# Nanobody variants against the septum site-determining protein MinC

Target, MinC from Buchnera aphidicola: MKDFEKKISQNYFLKTLILDYPIRSGQQIYSNNSDLVINNHVNYGAELISDGNVHIYGKVRGKVLAGVKGDKNSQIFCSNFNPELIAISGKYMLTDQIPKKFLGKSVNVTLRDDTLCIKLLK

Starting nanobody (sequential numbering): QVQLVESGGGLVQPGGSLRLSCVDSRSISSLLFANWYRQAPGKERELVAALIRNFPPAYADSVKGRFTISRDNAKNTVYLQMRDLKPEDTAVYYCNLSDLKGIGDGPWGQGTQVTVSS

All structures and binding outcomes here are computed predictions, not measurements.

## Proline in place of Ile52

Proline in place of Ile52, in the binder's CDR2, hurts predicted binding. Isoleucine rests against the target's Leu65, whereas the variant cannot be placed reliably. Proline probably restricts the backbone and loses that hydrophobic contact.

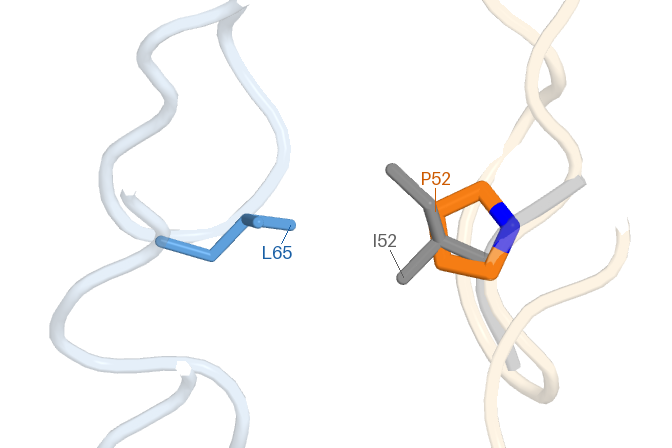
Proline in place of Ile52 near Leu65, overlaid on the parent's pose, with the old side chain gray, the new one orange and target residues blue. In every panel, a dashed line is a polar contact in that particular model; the text counts only contacts that most of the models share.

## Arginine in place of Gly104

With arginine in place of Gly104 in CDR3, the binder is predicted to bind more strongly. Glycine makes a backbone hydrogen bond to the target's Gln28. Arginine holds no lasting contact, but the binder's Asp99 now bonds to Gln28 as other contacts rearrange. Any benefit seems indirect, perhaps through loop shape. This becomes the parent sequence.

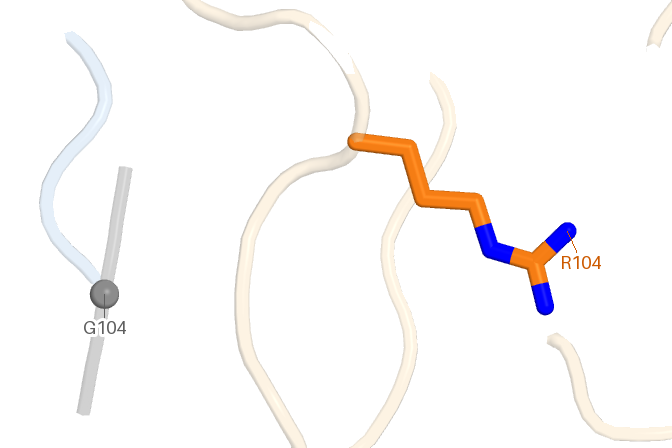
Arginine in place of Gly104, with the old binder overlaid on the new pose and no target residue near enough to draw.

## Serine in place of Gly106

Following serine in place of Gly106 in CDR3, modelled binding is about as strong as before. Unlike the parent's glycine, serine bonds backbone to backbone with the target's Gly26 and touches Gln28. Losses elsewhere, including the binder's Asp99 bond, may offset this. The parent sequence stays.

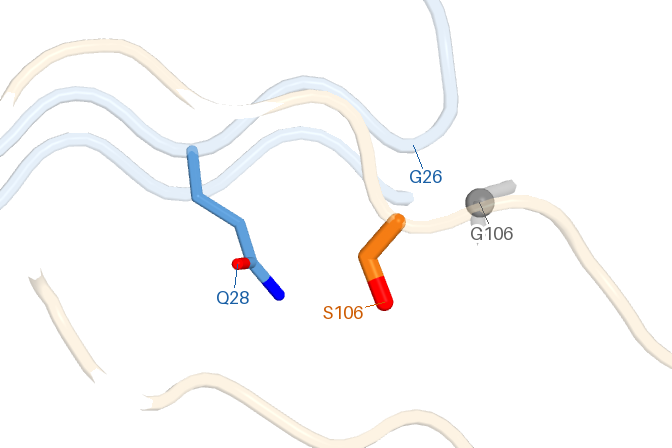
Serine in place of Gly106 beside the target's Gly26 and Gln28, with the old binder overlaid on the new pose.

## Tyrosine in place of Phe55 and Asp105, serine in place of Gly106

Tyrosines in place of Phe55 and Asp105, with serine in place of Gly106, make no appreciable difference to predicted complex formation. In CDR2, the ring at 55 keeps the target's Gly90 and trades Tyr92 for Ser89. In CDR3, previously unengaged positions reach the target, Tyr105 at Gly26 and Gln27, and Ser106 at Gly26. Other contacts lapse, and the set is not kept.

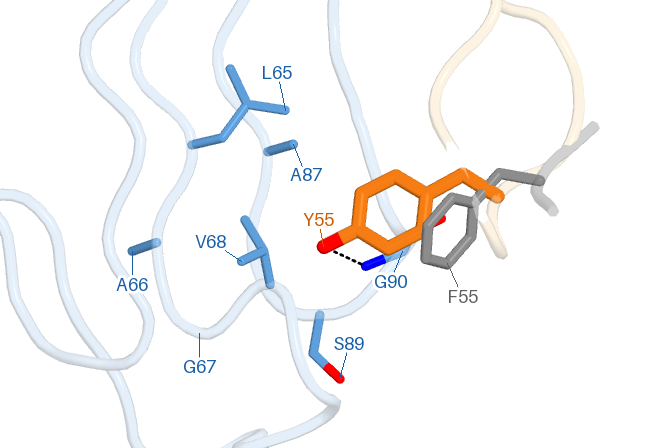
Tyrosine in place of Phe55 near the target's Leu65, Val68, Ser89 and Gly90.

## Tyrosine in place of Gly102

Tyrosine in place of Gly102 in CDR3 badly hurts predicted binding. Glycine only grazes the target's Gln28, and the variant has no dependable pose. The loop may need glycine's small size or its backbone freedom.

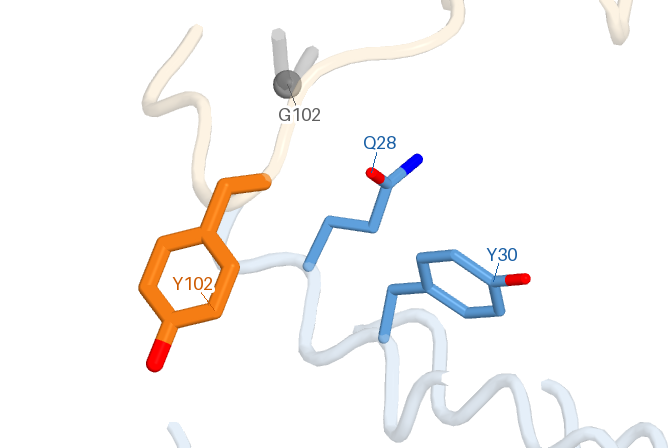
Tyrosine in place of Gly102 near the target's Gln28 and Tyr30, overlaid on the parent's pose.

## Isoleucine in place of Leu100

With isoleucine in place of Leu100 in CDR3, the binder is expected to bind about as strongly as the parent sequence. Both isomers lie against the target's Tyr30, suggesting that this hydrophobic contact tolerates different branching. Leucine stays.

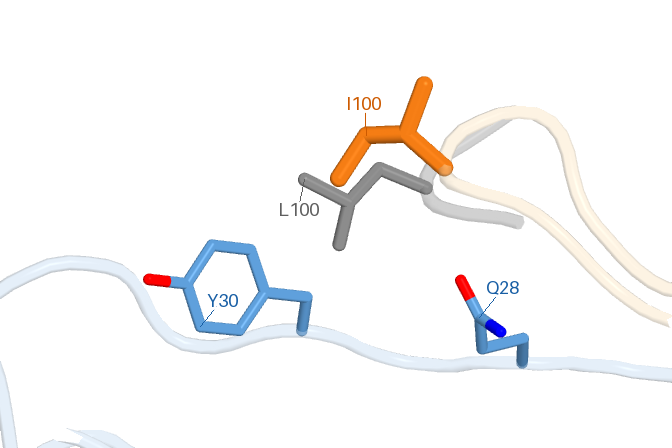
Isoleucine in place of Leu100 near the target's Gln28 and Tyr30.

## Tyrosine in place of Phe33, leucine in place of Ile52, glutamate in place of Asp99

Following tyrosine in place of Phe33, leucine in place of Ile52 and glutamate in place of Asp99, predicted binding is much weaker. In the parent sequence, Phe33 of CDR1 covers the target's Glu47, Ile49 and Leu65, Ile52 touches Tyr92, and Asp99 bonds to Gln28. No credible pose remains. An added hydroxyl could sit poorly in Phe33's partly hydrophobic site, but no single edit can be blamed.

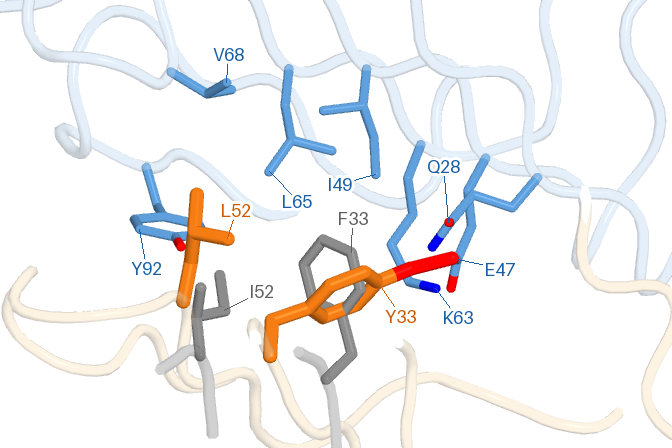
Tyrosine in place of Phe33 and leucine in place of Ile52 near the target's Glu47, Ile49, Leu65 and Tyr92.

## Aspartate in place of Gly102

The predicted effect of aspartate in place of Gly102 is a loss of binding. Glycine's light touch on the target's Gln28 again gives way to an uncertain pose. Since an acid and an aromatic ring both fare poorly, this CDR3 position probably depends on having no side chain.

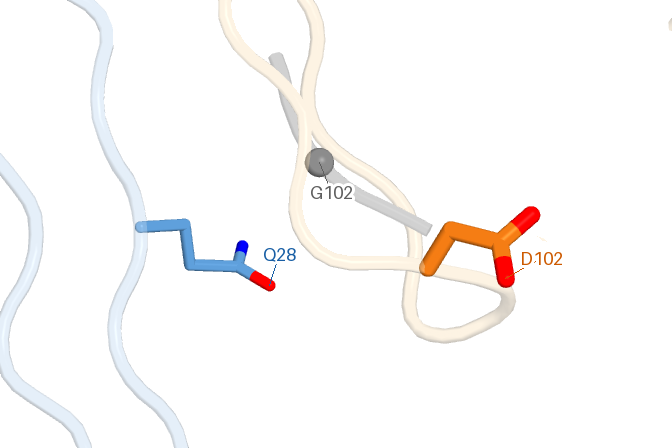
Aspartate in place of Gly102 near the target's Gln28, overlaid on the parent's pose.

## Leucine in place of Ile52, tyrosine in place of Phe55, serine in place of Gly106

Leucine in place of Ile52, tyrosine in place of Phe55 and serine in place of Gly106 together help predicted binding. The pose shifts. Leu52 reaches the target's Leu65 as well as Tyr92, Tyr55 hydrogen-bonds to the Val68 backbone as phenylalanine's ring cannot, and Ser106 bonds to the Gly26 backbone. The binder's Asn35 also regains a hydrogen bond to the target's Glu47. Credit belongs to the combination, which becomes the parent sequence.

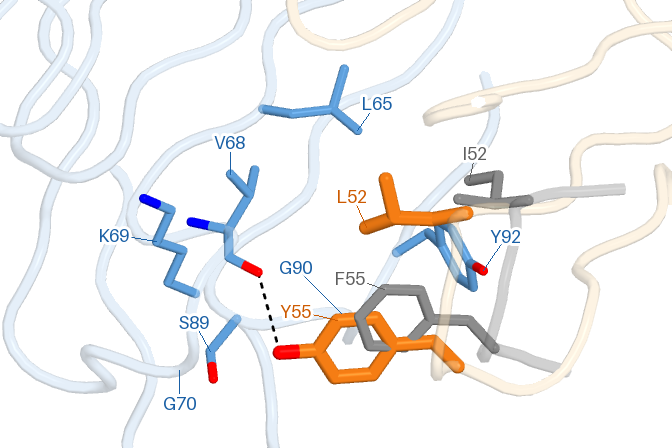
Leucine in place of Ile52 and tyrosine in place of Phe55 near the target's Leu65, Val68, Gly90 and Tyr92.

## Arginine in place of Lys101

With arginine in place of Lys101 in CDR3, the binder is predicted to bind more weakly. Lysine brushes the target's Tyr30, and arginine finds no consistent partner. The charge is conserved, and so small a contact change does not explain the loss.

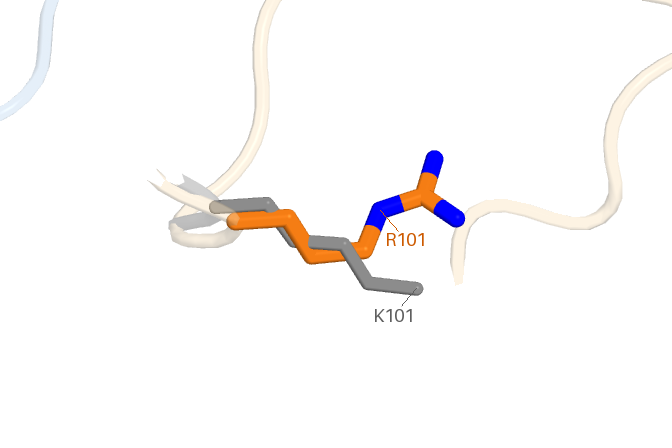
Arginine in place of Lys101, with no target residue near enough to draw.

## Tyrosine in place of Ala58

Following tyrosine in place of Ala58 in CDR2, modelled binding is much weaker. The ring keeps alanine's contact with the target's Tyr92 and adds Leu85. However, the binder's Leu52 loses the target's Tyr92, and its Asn35 no longer rests on Lys63. The extra bulk may be displacing well-fitted neighbours.

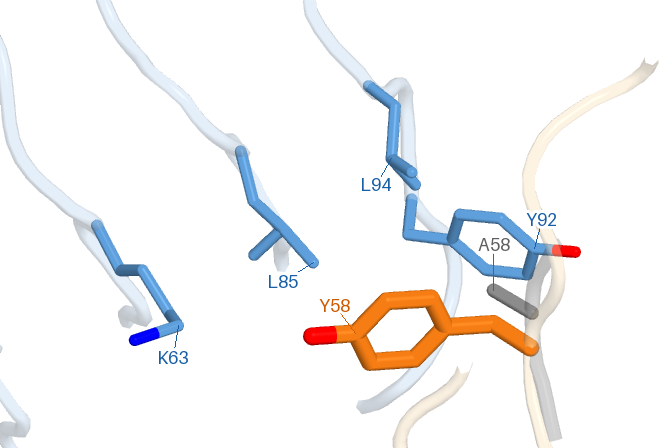
Tyrosine in place of Ala58 among the target's Lys63, Leu85, Tyr92 and Leu94.

## Alanine in place of Leu52, valine in place of Ile103

Alanine in place of Leu52 and valine in place of Ile103 bring a large predicted loss of binding. Leu52 had met the target's Leu65 and Tyr92, and Ile103 of CDR3 its Leu19 and Ile29. The variant has no reliable pose. Both edits trim hydrophobic side chains, plausibly leaving gaps, but their effects cannot be separated.

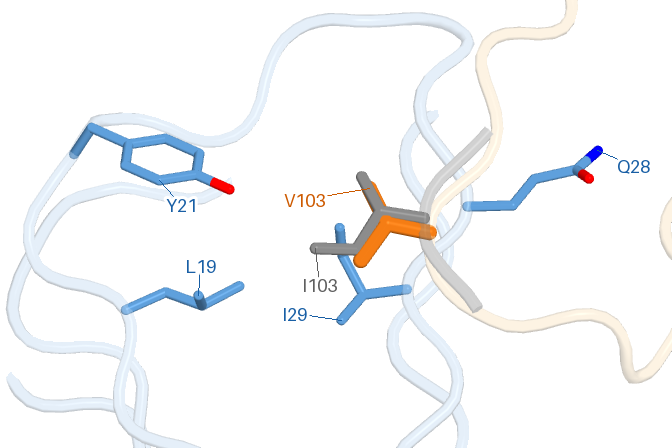
Valine in place of Ile103 near the target's Leu19, Tyr21, Gln28 and Ile29.

## Tyrosine in place of Asp105

Tyrosine in place of Asp105, now on its own, helps predicted binding. In this parent, aspartate forms a salt bridge with the target's Arg24, while tyrosine lies across Gly26 and Gln27. A broad ring may be worth more here than an ion pair competing with water. The edit appeared earlier in a neutral set, so its benefit may depend on context. It joins the parent sequence.

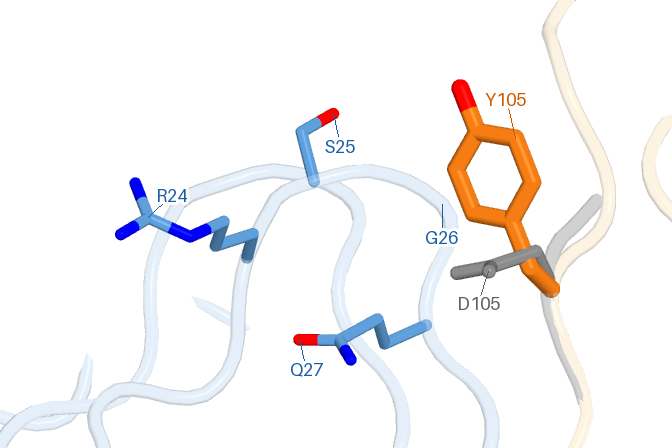
Tyrosine in place of Asp105 beside the target's Arg24, Ser25, Gly26 and Gln27.

## Glutamine in place of Leu52

With glutamine in place of Leu52, the binder is expected to bind far more weakly. Leucine now contacts the target's Leu65 and Val68 and makes a backbone hydrogen bond to Tyr92. With glutamine, no convincing pose emerges, probably because a polar amide suits this hydrophobic patch poorly.

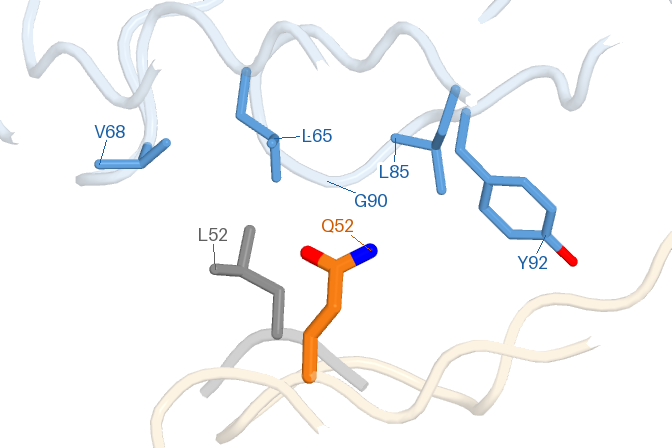
Glutamine in place of Leu52 near the target's Leu65, Val68, Leu85 and Tyr92.

## Isoleucine in place of Pro56

Following isoleucine in place of Pro56, predicted binding falls sharply. Either residue only skims the target's Tyr92, but the binder's Leu52 loses its Val68 contact and its bond to Tyr92. Proline likely holds CDR2 in a shape that presents other residues to the target.

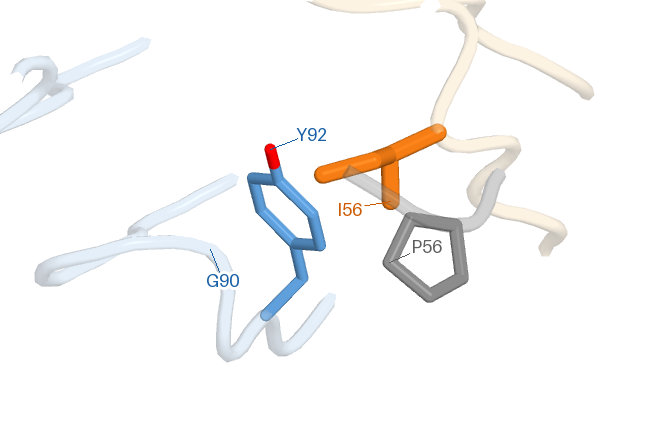
Isoleucine in place of Pro56 near the target's Gly90 and Tyr92.

## Valine in place of Tyr59

For valine in place of Tyr59 in CDR2, the prediction is a loss of binding. Tyrosine makes a backbone hydrogen bond with the target's Gln97, whereas valine merely brushes Tyr92, Leu94 and Gln97. The bond to Tyr92 also passes from the binder's Leu52 to Pro57, suggesting that the smaller, branched residue reseats this stretch.

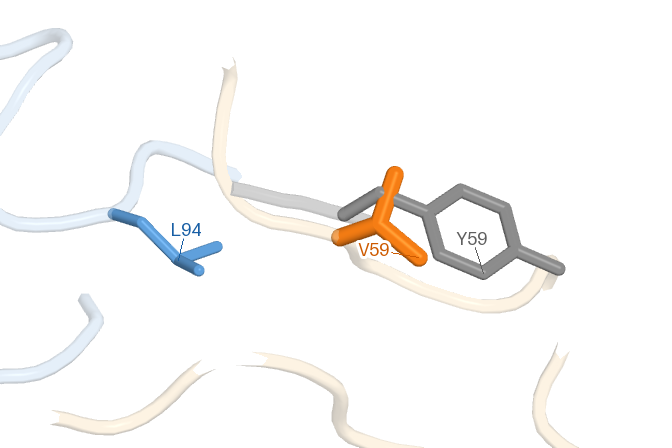
Valine in place of Tyr59 near the target's Leu94.

## Serine in place of Arg104

Serine in place of Arg104 neither helps nor hurts predicted binding appreciably. It keeps the backbone bond that arginine now makes with the target's Gln28 and adds a side-chain bond, while the binder's Asn96 loses its bond to Gln28. Arginine's earlier advantage over glycine therefore probably reflects backbone conformation more than charge. Arginine stays.

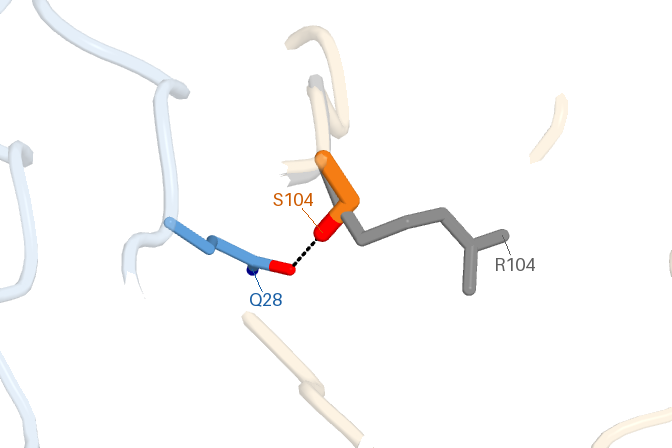
Serine in place of Arg104 beside the target's Gln28.

## Glutamate in place of Leu32, threonine in place of Asn96

With glutamate in place of Leu32 and threonine in place of Asn96, the binder is predicted to bind more strongly. In CDR1, Glu32 gives up leucine's contacts with the target's Tyr30 and Ile49. In CDR3, Thr96 hydrogen-bonds to Glu47 where asparagine bonded to Gln28. A hydroxyl suits that carboxylate, but neither edit is tested alone. Both are kept.

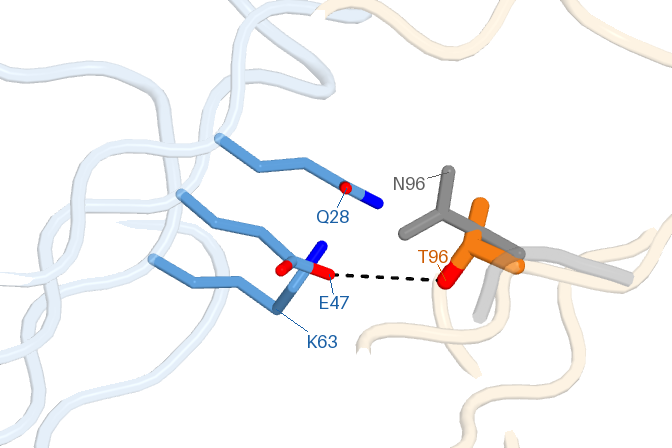
Threonine in place of Asn96 near the target's Gln28, Glu47 and Lys63.

## The resulting design

The best design carries Glu32, Leu52, Tyr55, Thr96, Arg104, Tyr105 and Ser106. It is predicted to bind far better than the starting nanobody, with a confidently modelled interface.

Final sequence: QVQLVESGGGLVQPGGSLRLSCVDSRSISSLEFANWYRQAPGKERELVAALLRNYPPAYADSVKGRFTISRDNAKNTVYLQMRDLKPEDTAVYYCTLSDLKGIRYSPWGQGTQVTVSS

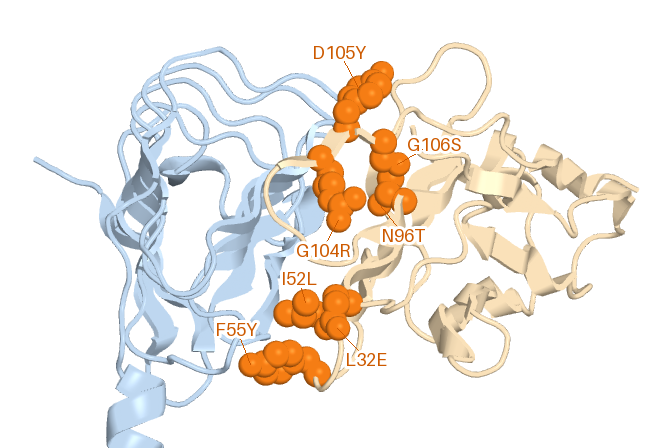
The final complex, with MinC pale blue, the binder pale orange and side chains that differ from the start as orange spheres.

## What MinC wants from a binder

The predictions favor hydrophobic cover for the target's strands. The binder's Phe33 sits on Ile49 and Leu65, Leu47 on Leu85 and Leu94, Leu52 on Val68, and Ile103 on Leu19 and Ile29. Position 100 accepts leucine or isoleucine against the target's Tyr30.

Polar groups complete the modelled interface. The binder's Asn35 and Thr96 bond to the target's Glu47, Tyr37 to Lys63 and Glu84, Tyr55 to the backbone of Val68 and Gly70, and Tyr59 and Asp61 to Gln97. CDR3 pairs its backbone at 102, 104 and 106 with the target's Tyr30, Gln28 and Gly26. Arginine or serine serves at 104, and tyrosine is favored at 105.

Several residues with little direct contact are best kept, notably the binder's Pro56, Lys101 and Gly102. The predictions also disfavor proline or glutamine at 52, a bulky ring at 58, valine at 59, and shrinking 52 and 103 together.